# Substitutions in a nanobody designed against a NifX-family protein

The target is a predicted Fe-Mo cluster-binding protein of the NifX family, from Eubacteriales. The site centres on its C-terminal helix, where hydrophobic side chains lie among positively charged ones, and extends over a neighbouring strand and a second helix.

Target sequence: MDDGFKIAVASSDGVVINKHFGKSRVFRIYSVDEDERVHFEEVRHVTPVCEGGEHDEDRLDQNLQELSDCRYLLVARIGSEAYLRAEHYGIESYELPGLIDESIDRLIKFIKIQNLFTKKG

Starting nanobody (VHH) sequence: EVQLVESGGGLVQPGGSLRLSCTTSTSLSGLDILGWYRQAPGKQRELVASIFGDVILKYADSMKGRFTISRDNARNTVFLEMNNLTTEDTAVYYCNAIKLISDTDIDVYWGQGTQVTVSS

Computed backbone of the complex, before any changes:
Amino acid sequence: MDDGFKIAVASSDGVVINKHFGKSRVFRIYSVDEDERVHFEEVRHVTPVCEGGEHDEDRLDQNLQELSDCRYLLVARIGSEAYLRAEHYGIESYELPGLIDESIDRLIKFIKIQNLFTKKG
Amino acid sequence: EVQLVESGGGLVQPGGSLRLSCTTSTSLSGLDILGWYRQAPGKQRELVASIFGDVILKYADSMKGRFTISRDNARNTVFLEMNNLTTEDTAVYYCNAIKLISDTDIDVYWGQGTQVTVSS
């Protein structure tokens, strides 16, 4: 496998990150290669975890399994239960509403700094 | 060189609250990550909370909901509000700042620490 990783994005319009994780019907998947170049991959359709304000734990797991190849999840909002459950699937969640391109760039810079800090101490 | 000066530590009873402050010698907007770490006797320094710019917040799992990191750009100050303190929160708390210098290098700055003691 290459050194790249995938980002799932909760966006209704492909322009902005604008959806609560539990209310999302689609996730847009982006890949980041080892040169930090970003590529749009696909849209994945799901049944929302929170239908009419109700929470379904089986649906939460199903949606997270659908995203389990992604290392990062960008949303407008995510509840603490979903956040912690996503970490069990190896998914780091971030609330980064706004333009998709800008939010992904901020995440990449943050990851770079974190990796360098781990090496330096 | 960036200097970080912590204040606000002290002795507090269990269930109490403290607010720590960290004043930086430069604008906060020139620093990429600002954070708080702590070190209890005989333990390794551990993350408490950090903020990337003004958008990405990270908390250690055990502190989420009890501790809040925030920043005041006008006063070059980073805060840690600590609530519902227990004796397990007793530690030296360190302010931290990180600046990306290049694709392969960062500068890391630490304050000298402020003692927080939770005891009845």
């Amino acid at each position: 496998m290459d050194d790249g990783f995938k980002i799932a994005v909760a966006s209704s319009d492909g322009v902005v990150i604008n959806k609560h994780f539990g209310k999302s019907r689609v996730f847009r998947i982006y890949s980041v290669d080892e040169d930090e170049r970003v590529h749009f991959e696909e849209v994945r359709h799901v049944t929302p975890v929170c239908e009419g304000g109700e929470h379904d734990e089986d649906r939460l797991d199903q949606n997270l399994q659908e995203l389990s190849d992604c290392r990062y999840l960008l949303v407008a909002r995510i509840g603490s239960e979903a956040y912690l459950r996503a970490e069990h699937y190896g998914i780091e969640s971030y609330e980064l509403p706004g333009l998709i391109d800008e939010s992904i760039d901020r995440l990449i810079k943050f990851i770079k700094i974190q990796n360098l800090f781990t090496k330096k101490g | 060189e960036v200097q970080l000066v912590e204040s606000g530590g002290g002795l507090v009873q269990p269930g109490g609250s403290l607010r720590l402050s960290c004043t930086t010698s430069t604008s906060l907007s020139g620093l990429d990550i600002l954070g708080w770490y702590r070190q209890a006797p005989g333990k390794q320094r551990e993350l408490v909370a950090s903020i990337f710019g003004d958008v990405i917040l990270k908390y250690a799992d055990s502190m989420k909901g009890r501790f809040t990191i925030s920043r005041d750009n006008a006063r070059n100050t980073v805060f840690l509000e600590m609530n519902n303190l227990t004796t397990e929160d007793t530690a030296v708390y360190y302010c931290n700042a990180i600046k990306l210098i290049s694709d392969t290098d960062i500068d890391v700055y630490w304050g000298q620490g402020t003692q927080v003691t939770v005891s009845s």

All structures and outcomes described here are computed, and none has been tested experimentally. Numbering is sequential along each chain and follows no antibody scheme.

In the starting design, all three binder CDR loops meet the C-terminal helix, and framework residues Tyr37 and Trp110 lie against target Phe117. Every substitution is in the binder. Each variant is built on and compared with the running best, initially the starting design.

## 1. Leu100Ile + Thr104Trp

In CDR3, Leu100 rests against target Lys109, Lys112 and Ile113, while Thr104 grazes target Leu116. The variant ranks worse. Ile100 retains only the Ile113 contact, and Trp104 remains peripheral. Despite added CDR2 packing, binder Asp32 and Asp103 lose their salt bridges, so the β-branched isoleucine may disturb its neighbours.

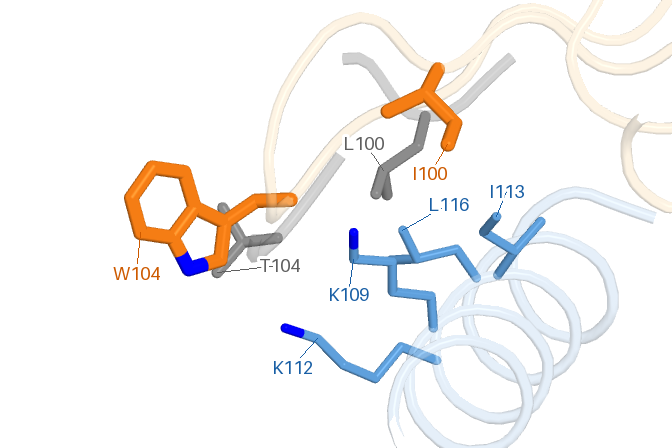
Leu100Ile + Thr104Trp near target Lys109, Lys112, Ile113 and Leu116, with old side chains gray, new ones orange and target residues blue. Each close-up shows one of several predicted models, with close polar atoms joined by dashes; the text follows the consensus of the predictions, so the two can differ.

## 2. Leu100Ile + Thr104Asn

The same substitution beside target Ile113 now comes with a small polar residue near target Leu116. Predicted binding is reduced. Ile100 again reaches only Ile113, and binder Asp32 again parts from target Lys109 and Ile113. The repetition suggests that isoleucine is responsible, although neither variant isolates it.

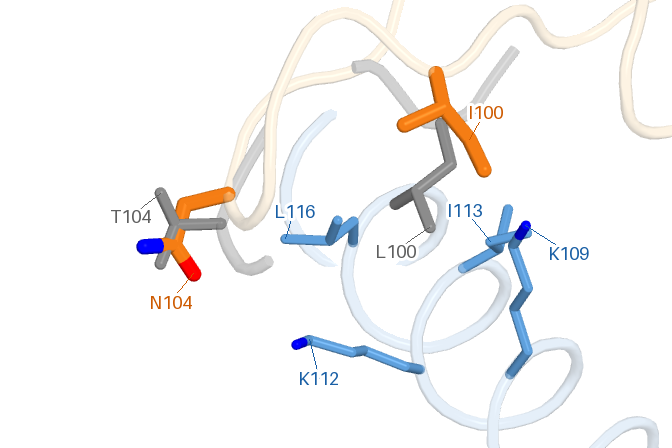
Leu100Ile + Thr104Asn with target Lys109, Lys112, Ile113 and Leu116.

## 3. Asp103Val + Asp105Asn

These CDR3 aspartates form salt bridges with target Lys112 and Lys120, respectively. Replacing both is predicted to diminish binding greatly. The neutral side chains merely brush the helix, and new CDR2 contacts do not compensate. This lysine-rich stretch of the target probably favors acidic partners.

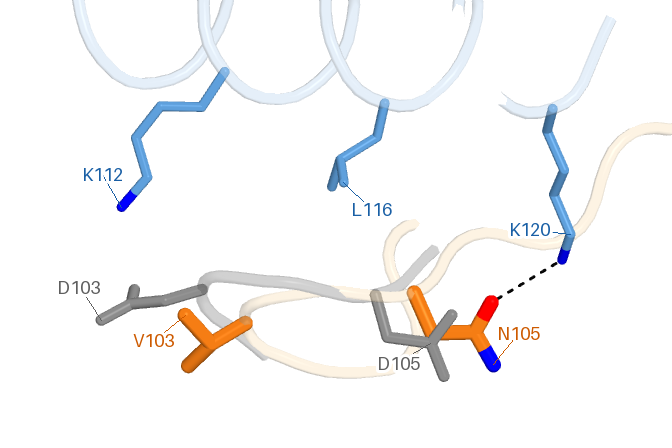
Asp103Val + Asp105Asn with target Lys112, Leu116 and Lys120.

## 4. Ile98Tyr + Asp105Trp

Ile98 in CDR3 sits against target Ile113 and Phe117, and Asp105 pairs with target Lys120. The variant ranks far worse, and the binder cannot be placed reliably. Tyrosine may crowd a closely fitted hydrophobic contact while tryptophan removes a complementary charge.

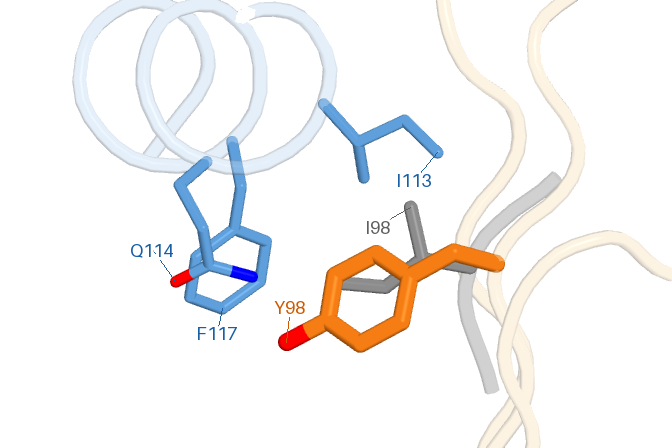
Ile98Tyr with target Ile113, Gln114 and Phe117.

## 5. Ile98Tyr + Asp105Val

Tyrosine again replaces the isoleucine facing target Ile113 and Phe117, while valine replaces the partner of target Lys120. The pair is predicted to be severely damaging, with no dependable binding geometry. Bulk at position 105 is therefore unlikely to be the whole explanation, but the added ring and the lost charge cannot be separated.

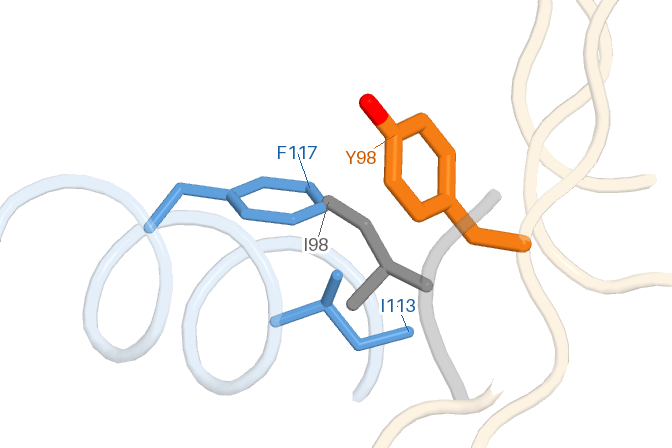
Ile98Tyr with target Ile113 and Phe117.

## 6. Asp107Trp + Val108Gln

Late in CDR3, Asp107 makes marginal contact with target Lys120, and Val108 leans on target Phe117. This variant ranks worse. Trp107 finds no consistent partner, while Gln108 still meets Phe117. A polar amide may suit that aromatic surface less well than valine does.

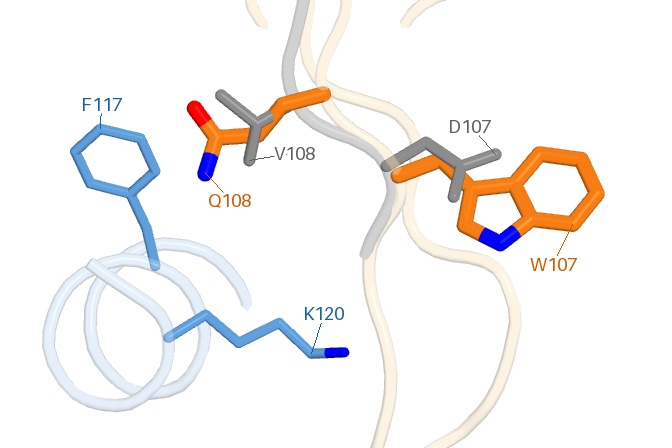
Asp107Trp + Val108Gln with target Phe117 and Lys120.

## 7. Phe52Tyr + Ile106Ala

Phe52 in CDR2 lies against target Arg106, Lys109 and Phe110. Binder Ile106 contacts target Leu116, Phe117 and Lys120, with a backbone hydrogen bond to the last. Predicted binding is sharply reduced, and no reliable complex emerges. The added hydroxyl may be hard to bury, and alanine offers little surface to the helix.

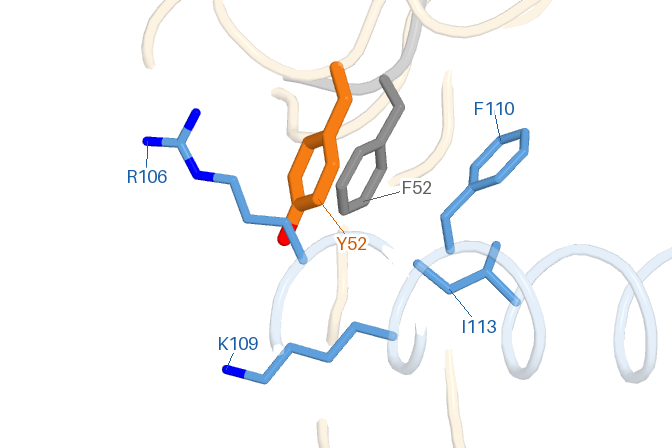
Phe52Tyr with target Arg106, Lys109, Phe110 and Ile113.

## 8. Asp103Glu + Ile106Val

The acid paired with target Lys112 is lengthened, and the residue against target Leu116, Phe117 and Lys120 is shortened. The variant ranks better and becomes the running best.

Glu103 keeps the salt bridge. Val106 keeps the backbone hydrogen bond, although its packing narrows to Leu116. Elsewhere, binder Lys58 pairs with target Glu92, binder Ile56 reaches target Arg106, and binder Leu100 leaves target Lys109 and Lys112. Preserving charge and hydrophobicity while adjusting length may let the binder settle more favorably, but neither substitution can be credited alone.

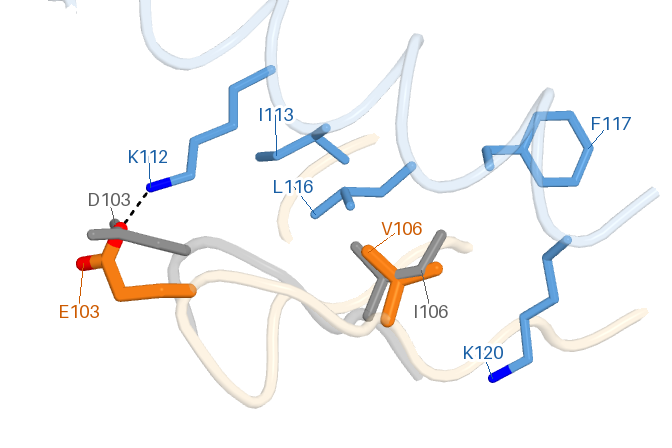
Asp103Glu + Ile106Val with target Lys112, Leu116, Phe117 and Lys120.

## 9. Thr104Ser + Val108Leu

Thr104 skims target Leu116, and Val108 contacts target Phe117. The substitutions are predicted to diminish binding. Ser104 stays marginal, Leu108 reaches target Lys120 as well as Phe117, and binder Asp61 meets target Leu84. These added contacts do not explain the decline.

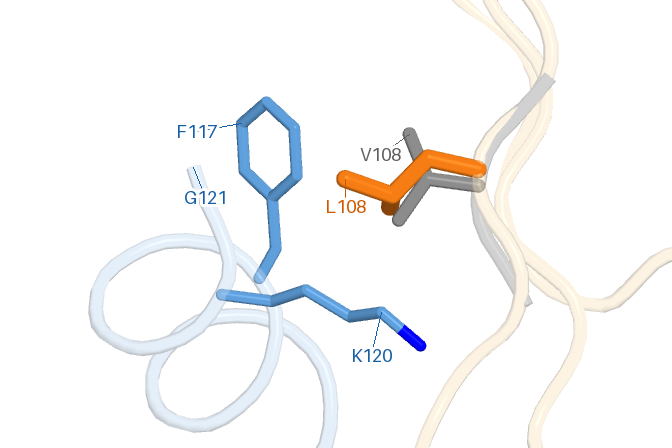
Val108Leu with target Phe117, Lys120 and Gly121.

## 10. Ile98His + Glu103Tyr

Ile98 covers target Ile113 and Phe117, while Glu103 pairs with target Lys112. The variant ranks far worse, and its position on the target is uncertain. As in variants 4 and 5, a polar ring at position 98 accompanies the loss of an acid, and either could be responsible.

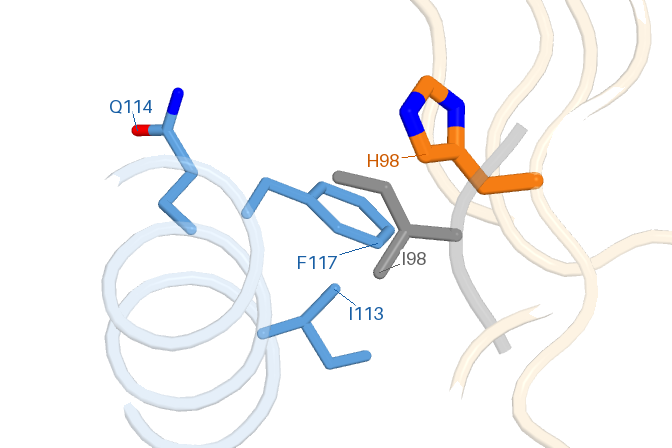
Ile98His with target Ile113, Gln114 and Phe117.

## 11. Phe52Asp + Val106Asp

Aspartates replace the ring beside target Arg106, Lys109 and Phe110 and the valine on target Leu116. Predicted binding is greatly reduced, leaving no trustworthy model of the complex. Although basic target residues are nearby, these positions probably need nonpolar surface, which the hydrocarbon stems of lysine and arginine can also contact.

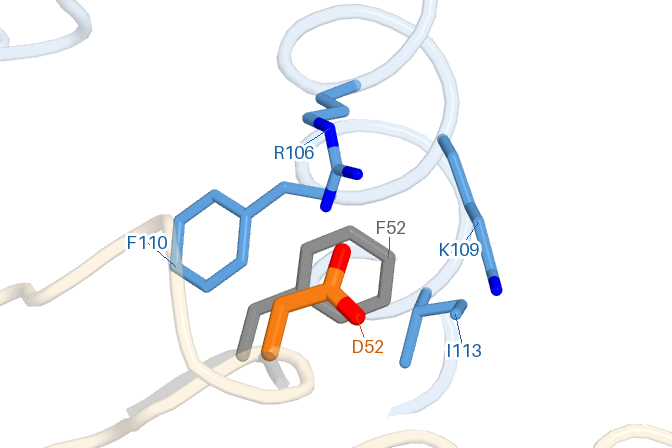
Phe52Asp with target Arg106, Lys109, Phe110 and Ile113.

## 12. Ile33Trp + Val106Trp

In the running best, CDR1 residue Ile33 touches target Phe110, Ile113 and Gln114, and Val106 touches target Leu116. The two tryptophans are predicted to be highly damaging. No well-defined complex results, plausibly because one or both indole rings are too large to fit against the helix.

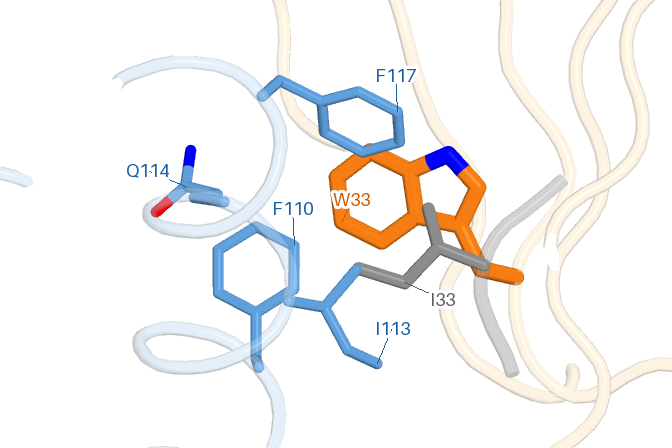
Ile33Trp with target Phe110, Ile113, Gln114 and Phe117.

## 13. Ile98Leu + Thr104Val

Ile98 contacts target Ile113 and Phe117, and Thr104 lies at the edge of target Leu116. Predicted binding is essentially unchanged, so the running best is retained. Both new residues reproduce the old contacts, suggesting that position 98 accepts another aliphatic side chain of the same size.

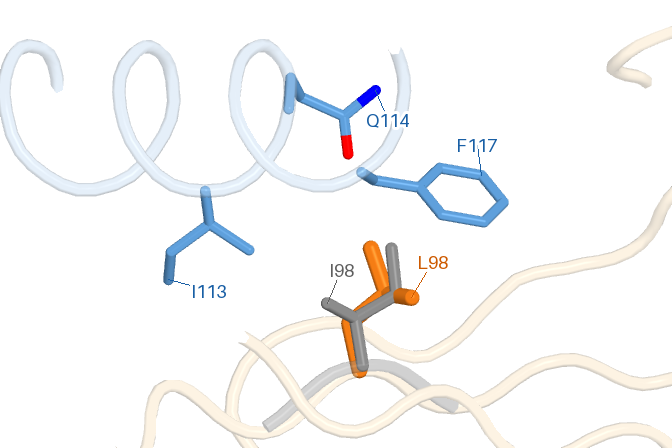
Ile98Leu with target Ile113, Gln114 and Phe117.

## 14. Ile33Val + Leu100Lys

Ile33 meets target Phe110, Ile113 and Gln114, while Leu100 now rests only on Ile113. The pair is predicted to boost binding and is carried forward.

Val33 keeps only Phe110, and Lys100 has no persistent contact. CDR2 shifts: binder Val55, Leu57 and Lys58 engage target Arg106, Phe110 and Glu95, respectively, while Val55 leaves target Leu96 and binder Ile56 leaves target Tyr94. The benefit may come from this rearrangement, since contacts at the substituted positions do not account for it.

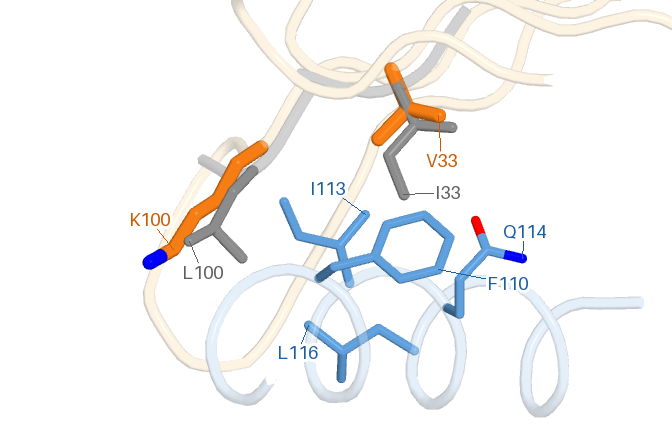
Ile33Val + Leu100Lys with target Phe110, Ile113, Gln114 and Leu116.

## 15. Ile56Leu + Leu57Lys

In CDR2, Ile56 now lacks a stable partner, while Leu57 lies against target Tyr94 and Phe110. Predicted binding is improved, making this variant the running best.

Leu56 nestles among target Tyr94, Leu96, Arg106, Leu107 and Phe110, while Lys57 only grazes Tyr94. Binder Lys58 also meets Tyr94 and switches its salt bridge from target Glu95 to Glu92. Leucine branches farther from the backbone than isoleucine and may better fill this groove between strand and helix, while the neighbouring Lys57 may help by favoring solvent.

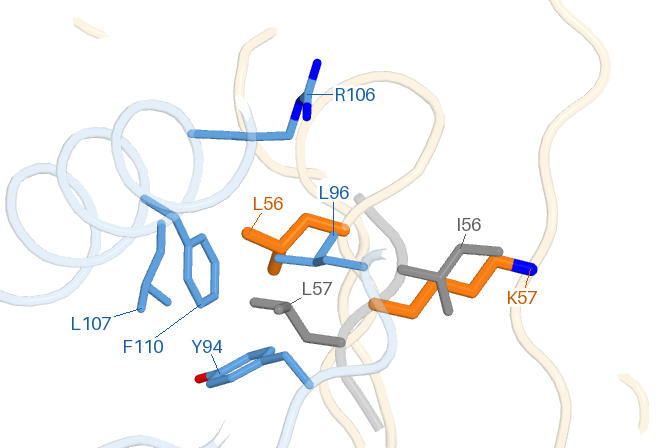
Ile56Leu + Leu57Lys with target Tyr94, Leu96, Arg106, Leu107 and Phe110, the old binder laid onto the new pose.

## 16. Phe52Ile + Leu56Ile

Phe52 spans target Arg106, Lys109, Phe110 and Ile113, and Leu56 fills the adjacent groove. The variant ranks far worse. Ile52 retains only target Phe110, Ile56 retains only target Leu96 and Arg106, and binder Tyr37 loses target Phe117. The β-branched replacements appear to fit this surface poorly despite being hydrophobic.

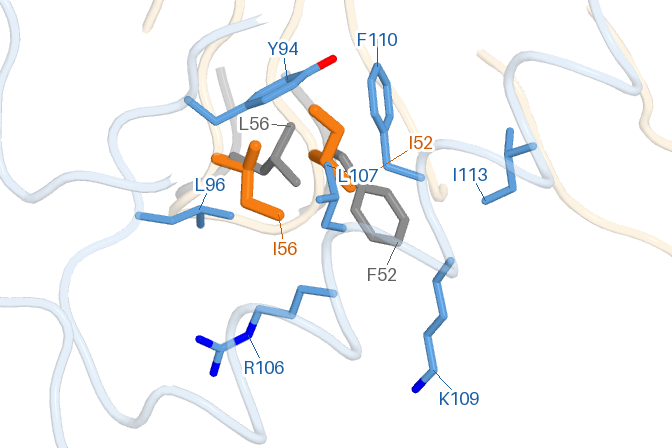
Phe52Ile + Leu56Ile with target Tyr94, Leu96, Arg106, Leu107, Lys109, Phe110 and Ile113.

## 17. Leu56Ala + Asp105Glu

Leu56 occupies the groove around target Leu96 and Phe110, and Asp105 pairs with target Lys120. These substitutions are predicted to diminish binding greatly. Ala56 makes no lasting contact, and Glu105 loses the salt bridge, only brushing target Leu116. Alanine is probably too short for the groove, and the salt bridge may depend on length as well as charge.

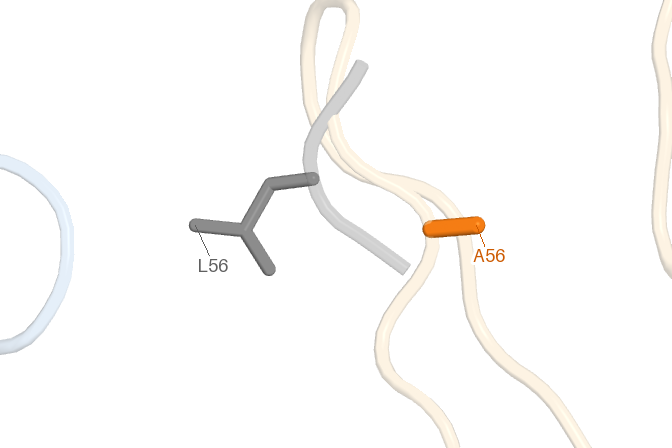
Leu56Ala, with the old binder laid onto the new pose and no target residue close enough to be drawn.

## The best design and what the target favors

Variant 15 is the overall best. It carries Ile33Val + Ile56Leu + Leu57Lys + Leu100Lys + Asp103Glu + Ile106Val, ranks far better than the starting design, and has a confidently predicted interface.

Final sequence: EVQLVESGGGLVQPGGSLRLSCTTSTSLSGLDVLGWYRQAPGKQRELVASIFGDVLKKYADSMKGRFTISRDNARNTVFLEMNNLTTEDTAVYYCNAIKKISETDVDVYWGQGTQVTVSS

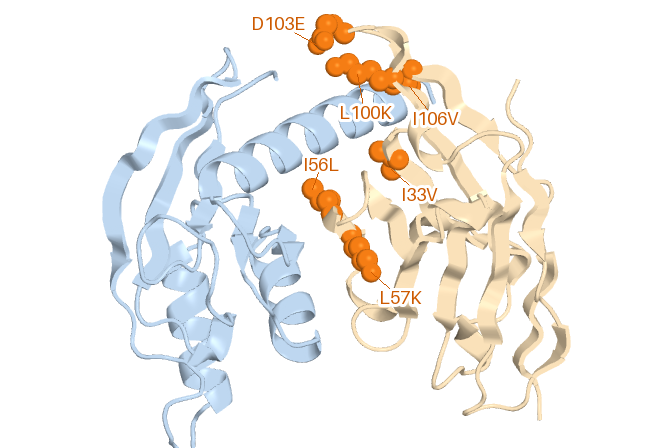
The final complex, with the target pale blue, the binder pale orange and side chains that differ from the start as orange spheres.

The predictions favor closely fitted hydrophobic residues along the target's C-terminal helix, although paired substitutions make each positional preference an inference. In the binder, these are phenylalanine at 52, leucine in the groove at 56, isoleucine or leucine at 98, and compact aliphatic residues such as valine at 33, 106 and 108. Binder Tyr37 and Trp110, never varied, complete the cover of target Phe117.

Around this core, the predictions favor complementary charges: binder Glu103 and Asp105 opposite target Lys112 and Lys120. The unvaried binder Lys58 and Lys64 likewise pair with target Glu92 and Glu95. The changes to avoid, on these predictions, are removing the CDR3 acids at 103 and 105, placing rings at 33, 98 or 106, adding polarity at 52, 106 or 108, and shortening Leu56.